# Mutating a minibinder against a bacterial antibiotic biosynthesis monooxygenase

Target monooxygenase: MSYVRLRGELLCHSEAEREIMLGHLQCHIDLTRAEPGCVSFEVLPTDDPMVWRVEETFVDVTAFEMHRTRVARSEWGRLTVGIGRRYEIEGADTQTPPPFQEGTAGVSE

Starting binder, 86 residues: GPSDKDKSKLFKIFAKHFSSDELRDIYLKYRKDPKKEIKKLKKELKKKGKKSGATEEEIEAFFYILDKFENYPEELLIIILMLVVV

The two are predicted to dock like this:
């Protein structure tokens, strides 16, 4: 009932950004799929080599916000911050703060 | 340092009154040496917050909380990044 879904796109602005993203993408996918509340997580190519479709489903808001916290503290988050993101989120208030206590998320880096 | 409640309030203010494009630009500008740039970072955030359409009460809370991050610029940038990368 309380599933959170994110759908959208990653937009690389240069081949250099694309190479950085692709070099770290599989690890990001693996870590996300290993999160306890991750139901599904996909990053798929489109007809435009600079545009990648993202689809995510989490069991609830808590799981999604733990994901947000892990990503912000991850190498992926730091290295891909410059890539364009255009997301729509269902099932979560975009103003809900994530947990700030490290280690309570149960996800390792 | 800033408390978890301070961090939560700051997150909500950023989410409500700043676009993720604005926050991305700010993150990229200040990530190289945030300790040296904290005063400029706070000044820019305060300026943008005043122009955001936030209420006087929201702005007062925002400035108060931002000042608590004077010695914790990396944590301020982490909160910004939470709103840019998901």
């Amino acid at each position: 009932m309380s599933y959170v879904r994110l759908r959208g796109e990653l937009l690389c602005h240069s081949e250099a950004e694309r190479e950085i993203m692709l070099g770290h993408l599989q690890c990001h996918i693996d870590l996300t799929r290993a999160e306890p509340g991750c139901v599904s997580f996909e990053v798929l190519p489109t007809d435009d080599p600079m545009v990648w479709r993202v689809e995510e489903t989490f069991v609830d808001v808590t799981a999604f916000e733990m994901h947000r916290t892990r990503v912000a503290r991850s190498e992926w988050g730091r290295l891909t911050v410059g890539i364009g993101r255009r997301y729509e989120i269902e099932g979560a208030d975009t103003q809900t703060p994530p947990p700030f206590q490290e280690g309570t998320a149960g996800v390792s880096e | 340092g800033p408390s978890d409640k301070d961090k939560s309030k700051l997150f909500k203010i950023f989410a409500k009154h700043f676009s993720s494009d604005e926050l991305r630009d700010i993150y990229l500008k200040y990530r190289k040496d945030p300790k040296k740039e904290i005063k400029k970072l706070k000044k820019e955030l305060k300026k943008k917050g005043k122009k955001s359409g936030a209420t006087e009460e929201e702005i007062e809370a925002f400035f108060y909380i931002l000042d608590k991050f004077e010695n914790y610029p990396e944590e301020l940038l982490i909160i910004i990044l939470m709103l840019v990368v998901v």

The site spans a helical surface of the target (including F64, R68, A72 and V81), strand residues such as L6 and Y87, and a proline-rich loop from T94 to F100. The binder's first helix lies against that loop, its second reaches target V81, and its fifth helix and tail cover the helical surface and strands.

All structures and binding effects here are computed, not measured. Every mutation is made in the binder, on the best design so far, called the current lead.

## Round 1

Would S to K at position 8 and G to L at position 49 strengthen the binder's grip?

Result: Yes, predicted binding strengthens, and this becomes the current lead. In the first helix, K8 keeps serine's contact with target P97 and also reaches F100, plausibly through its greater length. Binder position 49 makes no lasting contact either way, but the two effects cannot be separated.

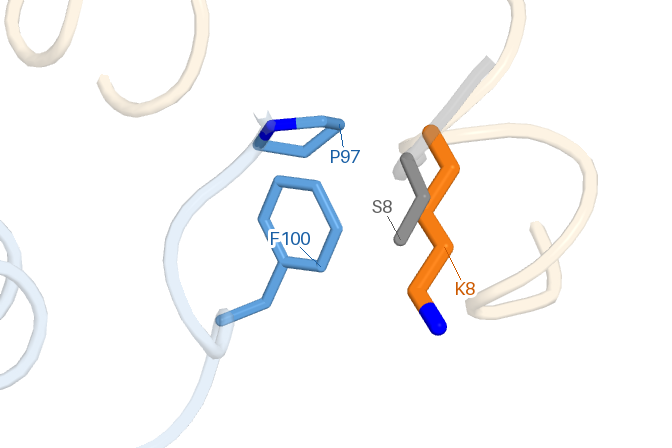
S to K at position 8 beside target P97 and F100, with the old side chain gray, the new one orange and target residues blue. The close-ups each come from a single predicted structure, whose polar contacts are dashed; some don't hold up in repeat predictions, and the text doesn't count them.

## Round 2

Do K to M at position 8, M to D at 82 and V to I at 86 affect binding?

Result: They seem to: predicted binding weakens sharply. In the fifth helix, D82 gains a salt bridge to target R73 but loses methionine's packing against T69 and F100. Binder M8 only grazes the loop, while I86 trades target L6 for R68 and T94. Placing a charge among nonpolar neighbors may be costly.

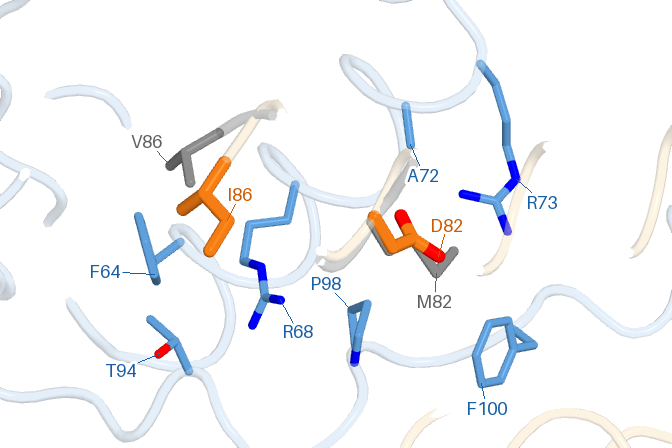
M to D at position 82 and V to I at 86, with target F64, R68, R73 and F100.

## Round 3

Is a variant with F to D at position 11 and I to Y at 78 worth synthesizing for tighter binding?

Result: No, it is predicted to bind far worse. Binder F11 lies along target Q95 through P98, whereas aspartate makes only a salt bridge to R68. Binder Y78 adds contact with target A72 and a hydrogen bond to R73, and the binder shifts. The new polar bonds apparently cannot replace the lost packing.

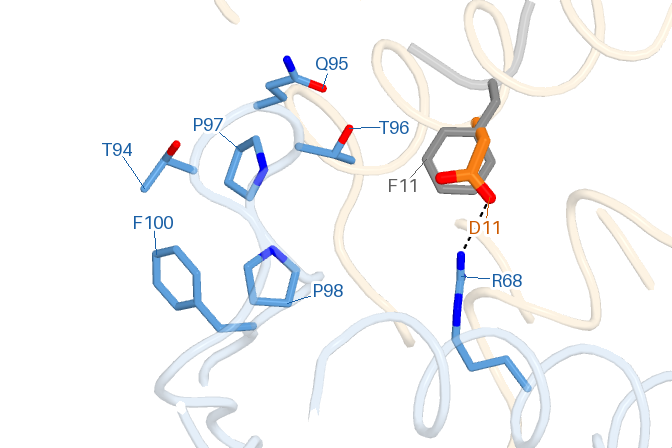
F to D at position 11, with target R68 and loop residues T94 to P98.

## Round 4

Is the effect on affinity of D to N at position 4, K to E at 9 and V to Y at 86 positive, negative or null?

Result: Essentially null, as modelled. At the binder's tip, Y86 keeps valine's contacts with target L6, F64 and Y87 and adds R68, I89 and T94. Binder N4 hydrogen-bonds to the backbone of target F100, while position 9 stays off the interface. The added contacts do not explain the flat outcome.

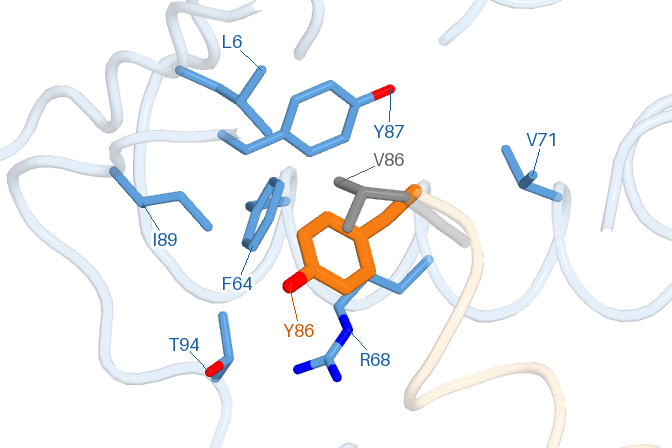
V to Y at position 86, with target L6, F64, Y87 and I89.

## Round 5

With K to A at position 7 and F to V at 11, is the binder stronger or weaker than the current lead?

Result: Weaker, by prediction. Binder A7 still meets target F100, but V11 keeps only P97 from the stretch that phenylalanine covers. Neighboring binder residues also lose loop contacts, suggesting that valine is too small to seat the loop.

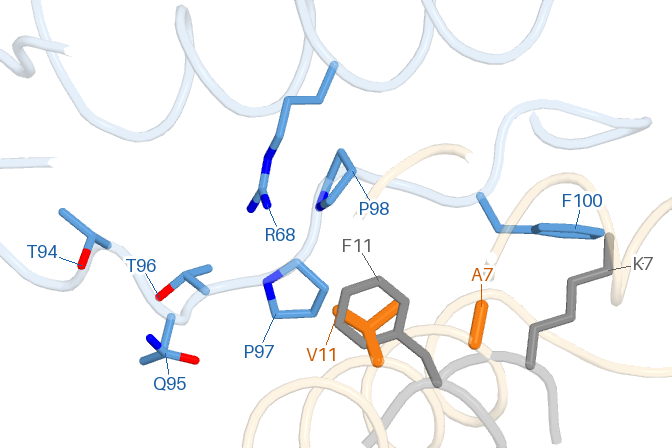
F to V at position 11 and K to A at 7, with target Q95 to P98 and F100.

## Round 6

What do K to R at position 12, S to D at 20 and V to Y at 86 do to the strength of the complex?

Result: They strengthen it in the model, and all three join the current lead. Binder R12 keeps lysine's contact with target P97, and position 20 stays off the interface. Y86 again extends to target R68, I89 and T94, now with a backbone hydrogen bond to H67. Its broad ring plausibly helps, but it brings no net gain in round 4, so the accompanying mutations may matter.

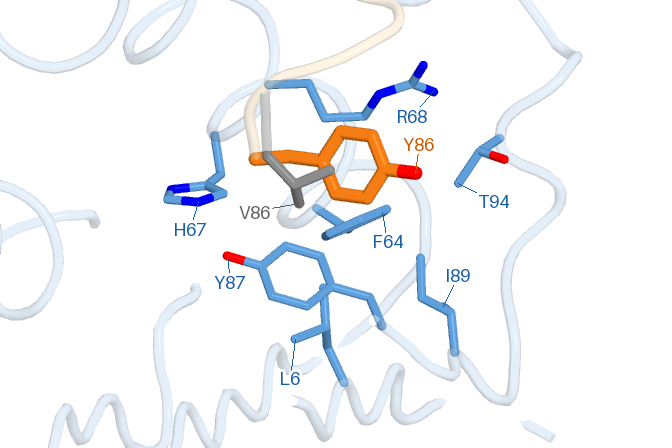
V to Y at position 86, with target H67, R68, I89 and T94.

## Round 7

Would D to N at position 4 and E to K at 56 tighten the binder's hold?

Result: No, predicted binding stays roughly where it is. Binder position 4 only brushes the target before and after, and the charge reversal in the fourth helix has no steady partner there.

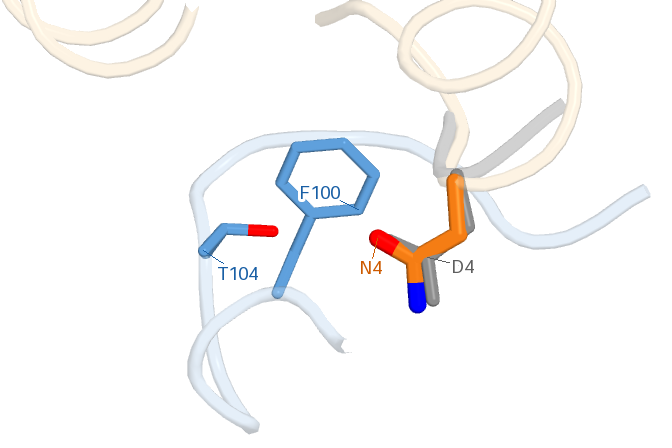
D to N at position 4, with target F100 and T104.

## Round 8

Do F to A at position 11 and I to V at 78 affect how the binder binds?

Result: They seem to: computed binding is much weaker. Binder V78 still rests against target R73, but A11 loses Q95, T96 and P98, keeping only P97. The missing ring is the likelier cause, since aromatic faces pack well against prolines.

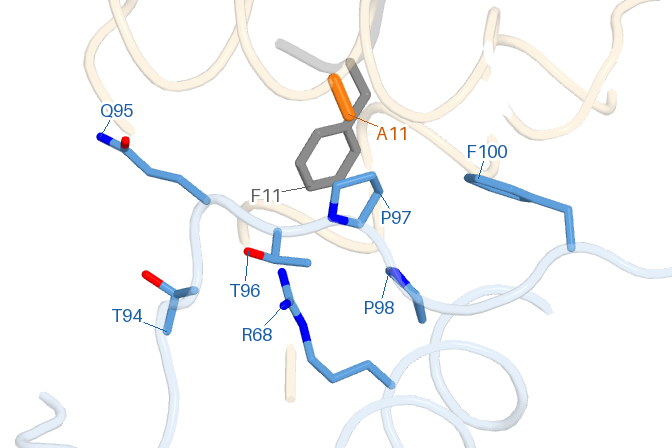
F to A at position 11, with target Q95, T96, P97 and P98.

## Round 9

If tighter binding is the goal, is K to I at position 7 with V to D at 84 worth making?

Result: No, it is expected to bind far worse. Binder I7 retains target F100, and D84, like valine, only skims V81 and R85. Nearby, binder V85 loses target V81, and binder Y86 loses its bond to target H67. Aspartate, a poor helix former, may unsettle the end of the fifth helix.

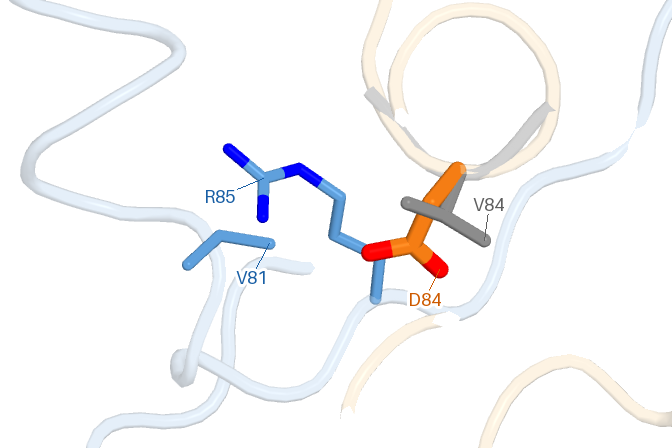
V to D at position 84, with target V81 and R85.

## Round 10

Do Y to F at position 27 and M to Y at 82 have a positive, negative or null effect on affinity?

Result: Strongly negative, by prediction. Binder F27 still lies against target V81, while Y82 gains packing with R68 and loses F100. Flexible methionine may fit between the target's helix and loop better than a rigid ring, though neither mutation is tested alone.

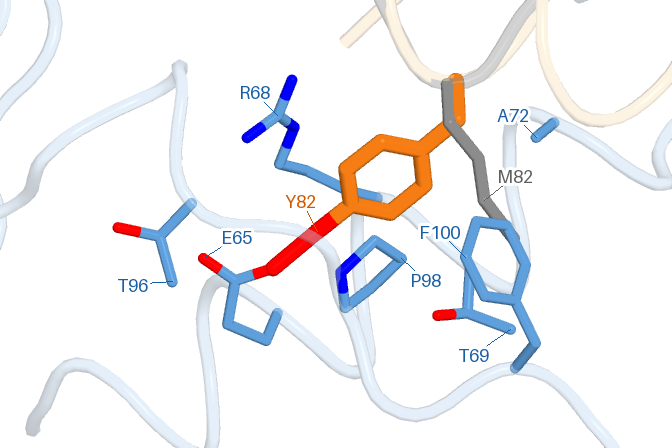
M to Y at position 82, with target R68, T69, A72, P98 and F100.

## Round 11

Does K to I at position 8 with Y to W at 86 give a stronger or weaker binder than the current lead?

Result: Weaker, as computed. Binder I8 keeps target P97 and F100, and W86 keeps tyrosine's partners except I89. The bulkier ring may fit less well, but the contacts change too little to settle it.

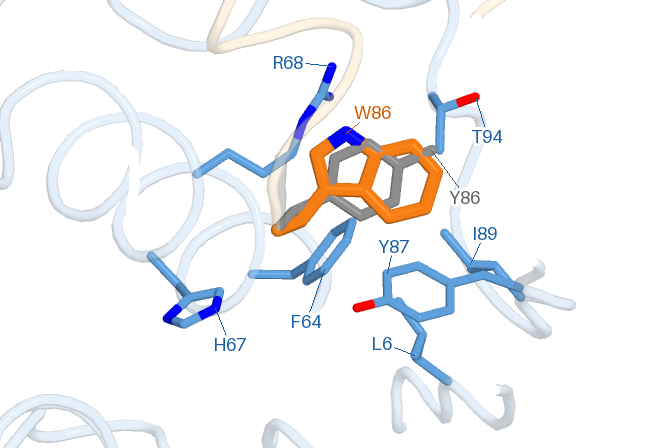
Y to W at position 86, with target L6, F64, Y87 and I89.

## Round 12

What do R to M at position 12 and L to M at 83 do to the complex's strength?

Result: Nothing notable is predicted. Binder M12 has only a glancing contact with target P97, where arginine packs, and M83 gives up leucine's faint touch on R68. Both positions appear to tolerate methionine.

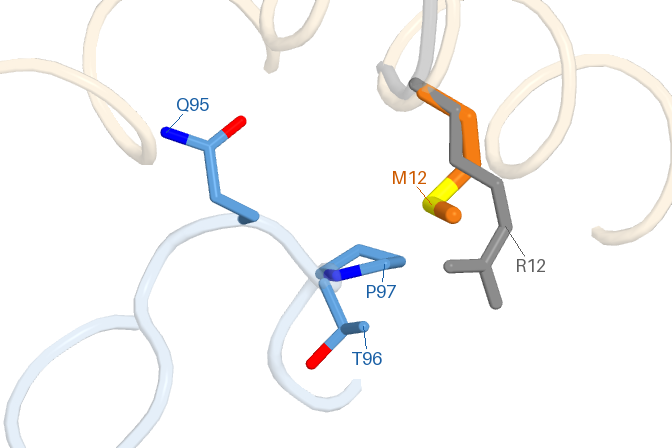
R to M at position 12, with target Q95, T96 and P97.

## Round 13

Would V to N at position 84 and Y to K at 86 strengthen the grip?

Result: No, the modelled grip weakens greatly. Binder position 84 remains peripheral, while K86 keeps only target Y87 and T94. A slender, charged lysine probably suits the nonpolar surface of target L6, F64 and I89 poorly.

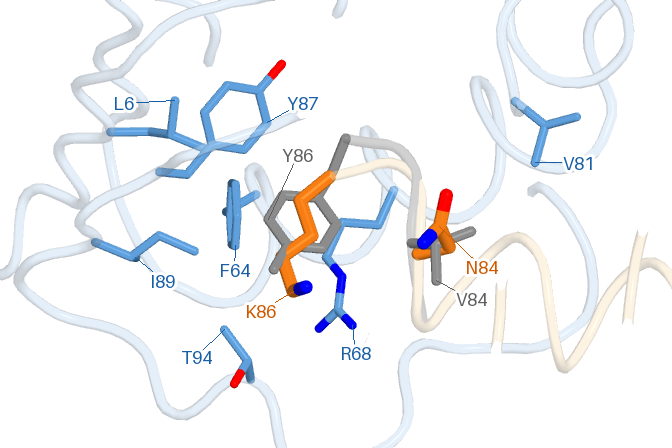
Y to K at position 86 and V to N at 84, with target F64, V81, Y87 and T94.

## Round 14

Do D to N at position 4, R to K at 12 and Y to H at 86 change binding?

Result: Apparently so: predicted binding falls steeply. Binder positions 4 and 12 keep their contacts. H86 retains the backbone bond to target H67 but loses F64, I89 and T94, suggesting that its ring is too small or too polar.

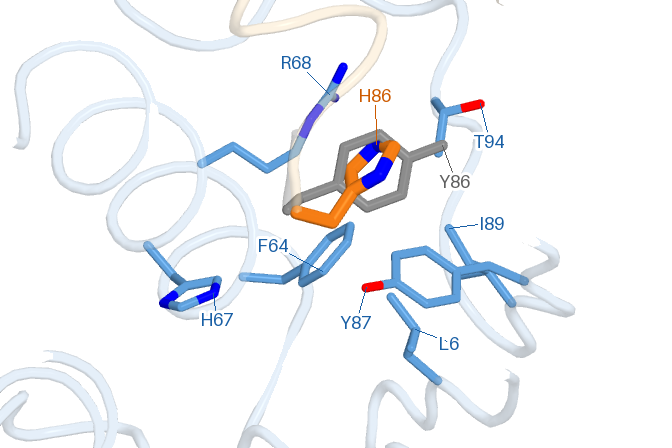
Y to H at position 86, with target F64, H67, I89 and T94.

## Round 15

Is a variant with D to S at position 4, L to A at 83 and V to A at 85 worth synthesizing for higher affinity?

Result: No, it is predicted to bind worse. Binder S4 has no steady contact, and both alanines gain backbone hydrogen bonds to target R68. A85 keeps target V71 and adds A72 but loses G77, V81 and R85, so valine's branched bulk probably matters.

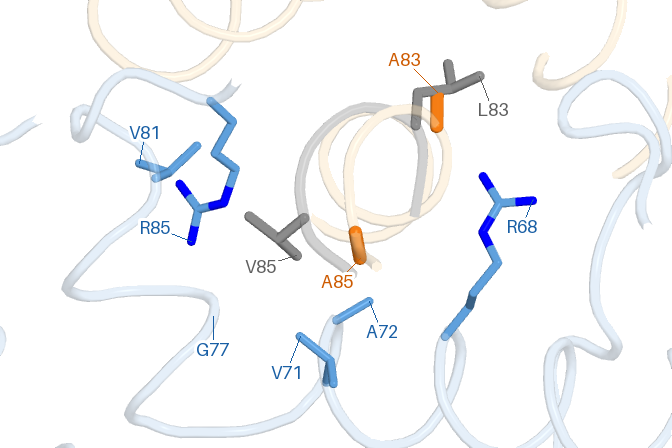
V to A at position 85 and L to A at 83, with target R68, V71, G77 and V81.

## Round 16

Is the effect of R to K at position 24, E to K at 75 and Y to I at 86 positive, negative or null?

Result: Strongly negative for computed affinity. Binder K24 swaps packing against target V81 for a hydrogen bond to the I83 backbone, and I86 reaches only target L6, F64 and Y87. Binder K75 loses a faint contact with target R73, which may repel it. Any of the three could contribute.

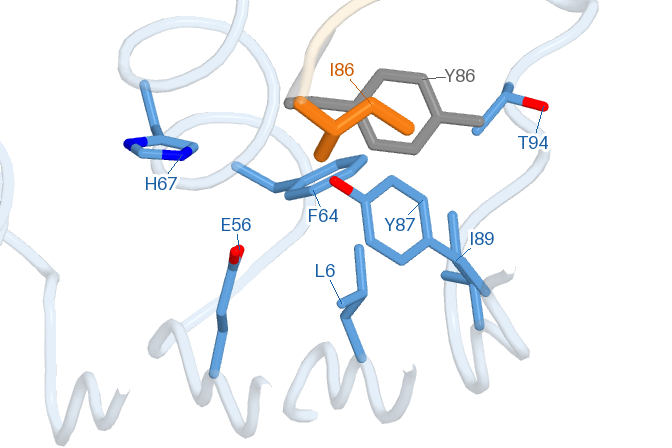
Y to I at position 86, with target L6, F64, Y87 and I89.

## Round 17

With K to S at position 8 and Y to V at 86, is the binder stronger or weaker than the current lead?

Result: Weaker, in the model. Both mutations restore starting residues: S8 loses target P97, and V86 loses target H67, R68, I89 and T94. The longer side chains seem useful, at least as a pair.

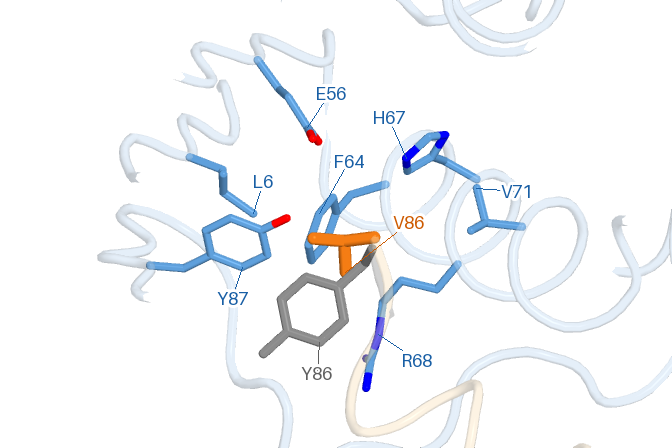
Y to V at position 86, with target L6, F64, R68 and Y87.

## Round 18

What do K to E at position 7 and Y to G at 86 do to the strength of the complex?

Result: They are predicted to weaken it greatly. Binder E7 still meets target F100, but G86, lacking a side chain, merely grazes the surface that tyrosine covers. That lost packing is the likelier cause.

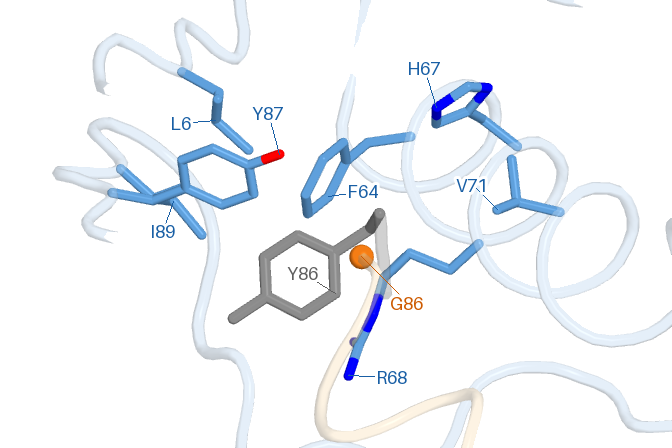
Y to G at position 86, with target L6, F64, H67 and Y87.

## What this target wants

The best design comes from round 6 and is predicted to bind far better than the start. It carries K8, R12, D20, L49 and Y86.

Final sequence: GPSDKDKKKLFRIFAKHFSDDELRDIYLKYRKDPKKEIKKLKKELKKKLKKSGATEEEIEAFFYILDKFENYPEELLIIILMLVVY

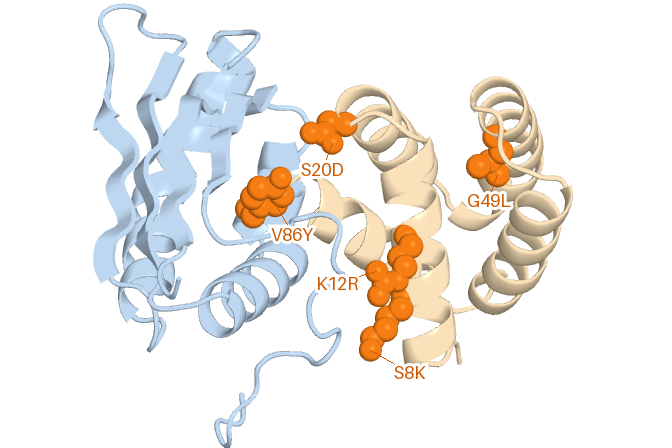
The final complex, with the target pale blue, the binder pale orange and side chains that differ from the start as orange spheres.

Although no mutation is tested alone, the predictions favor well-fitted packing at three binder positions: phenylalanine at 11 along the proline-rich loop, flexible methionine at 82 between helix and loop, and tyrosine at 86 against target L6, F64, Y87 and I89. A long lysine at binder position 8 and valines at 84 and 85 appear to support them.

The predictions disfavor shrinking binder positions 11 or 85, putting aspartate or tyrosine at 82, making 84 polar, or replacing Y86 with something smaller, charged or bulkier. They also argue against giving up nonpolar packing to gain a salt bridge or hydrogen bond.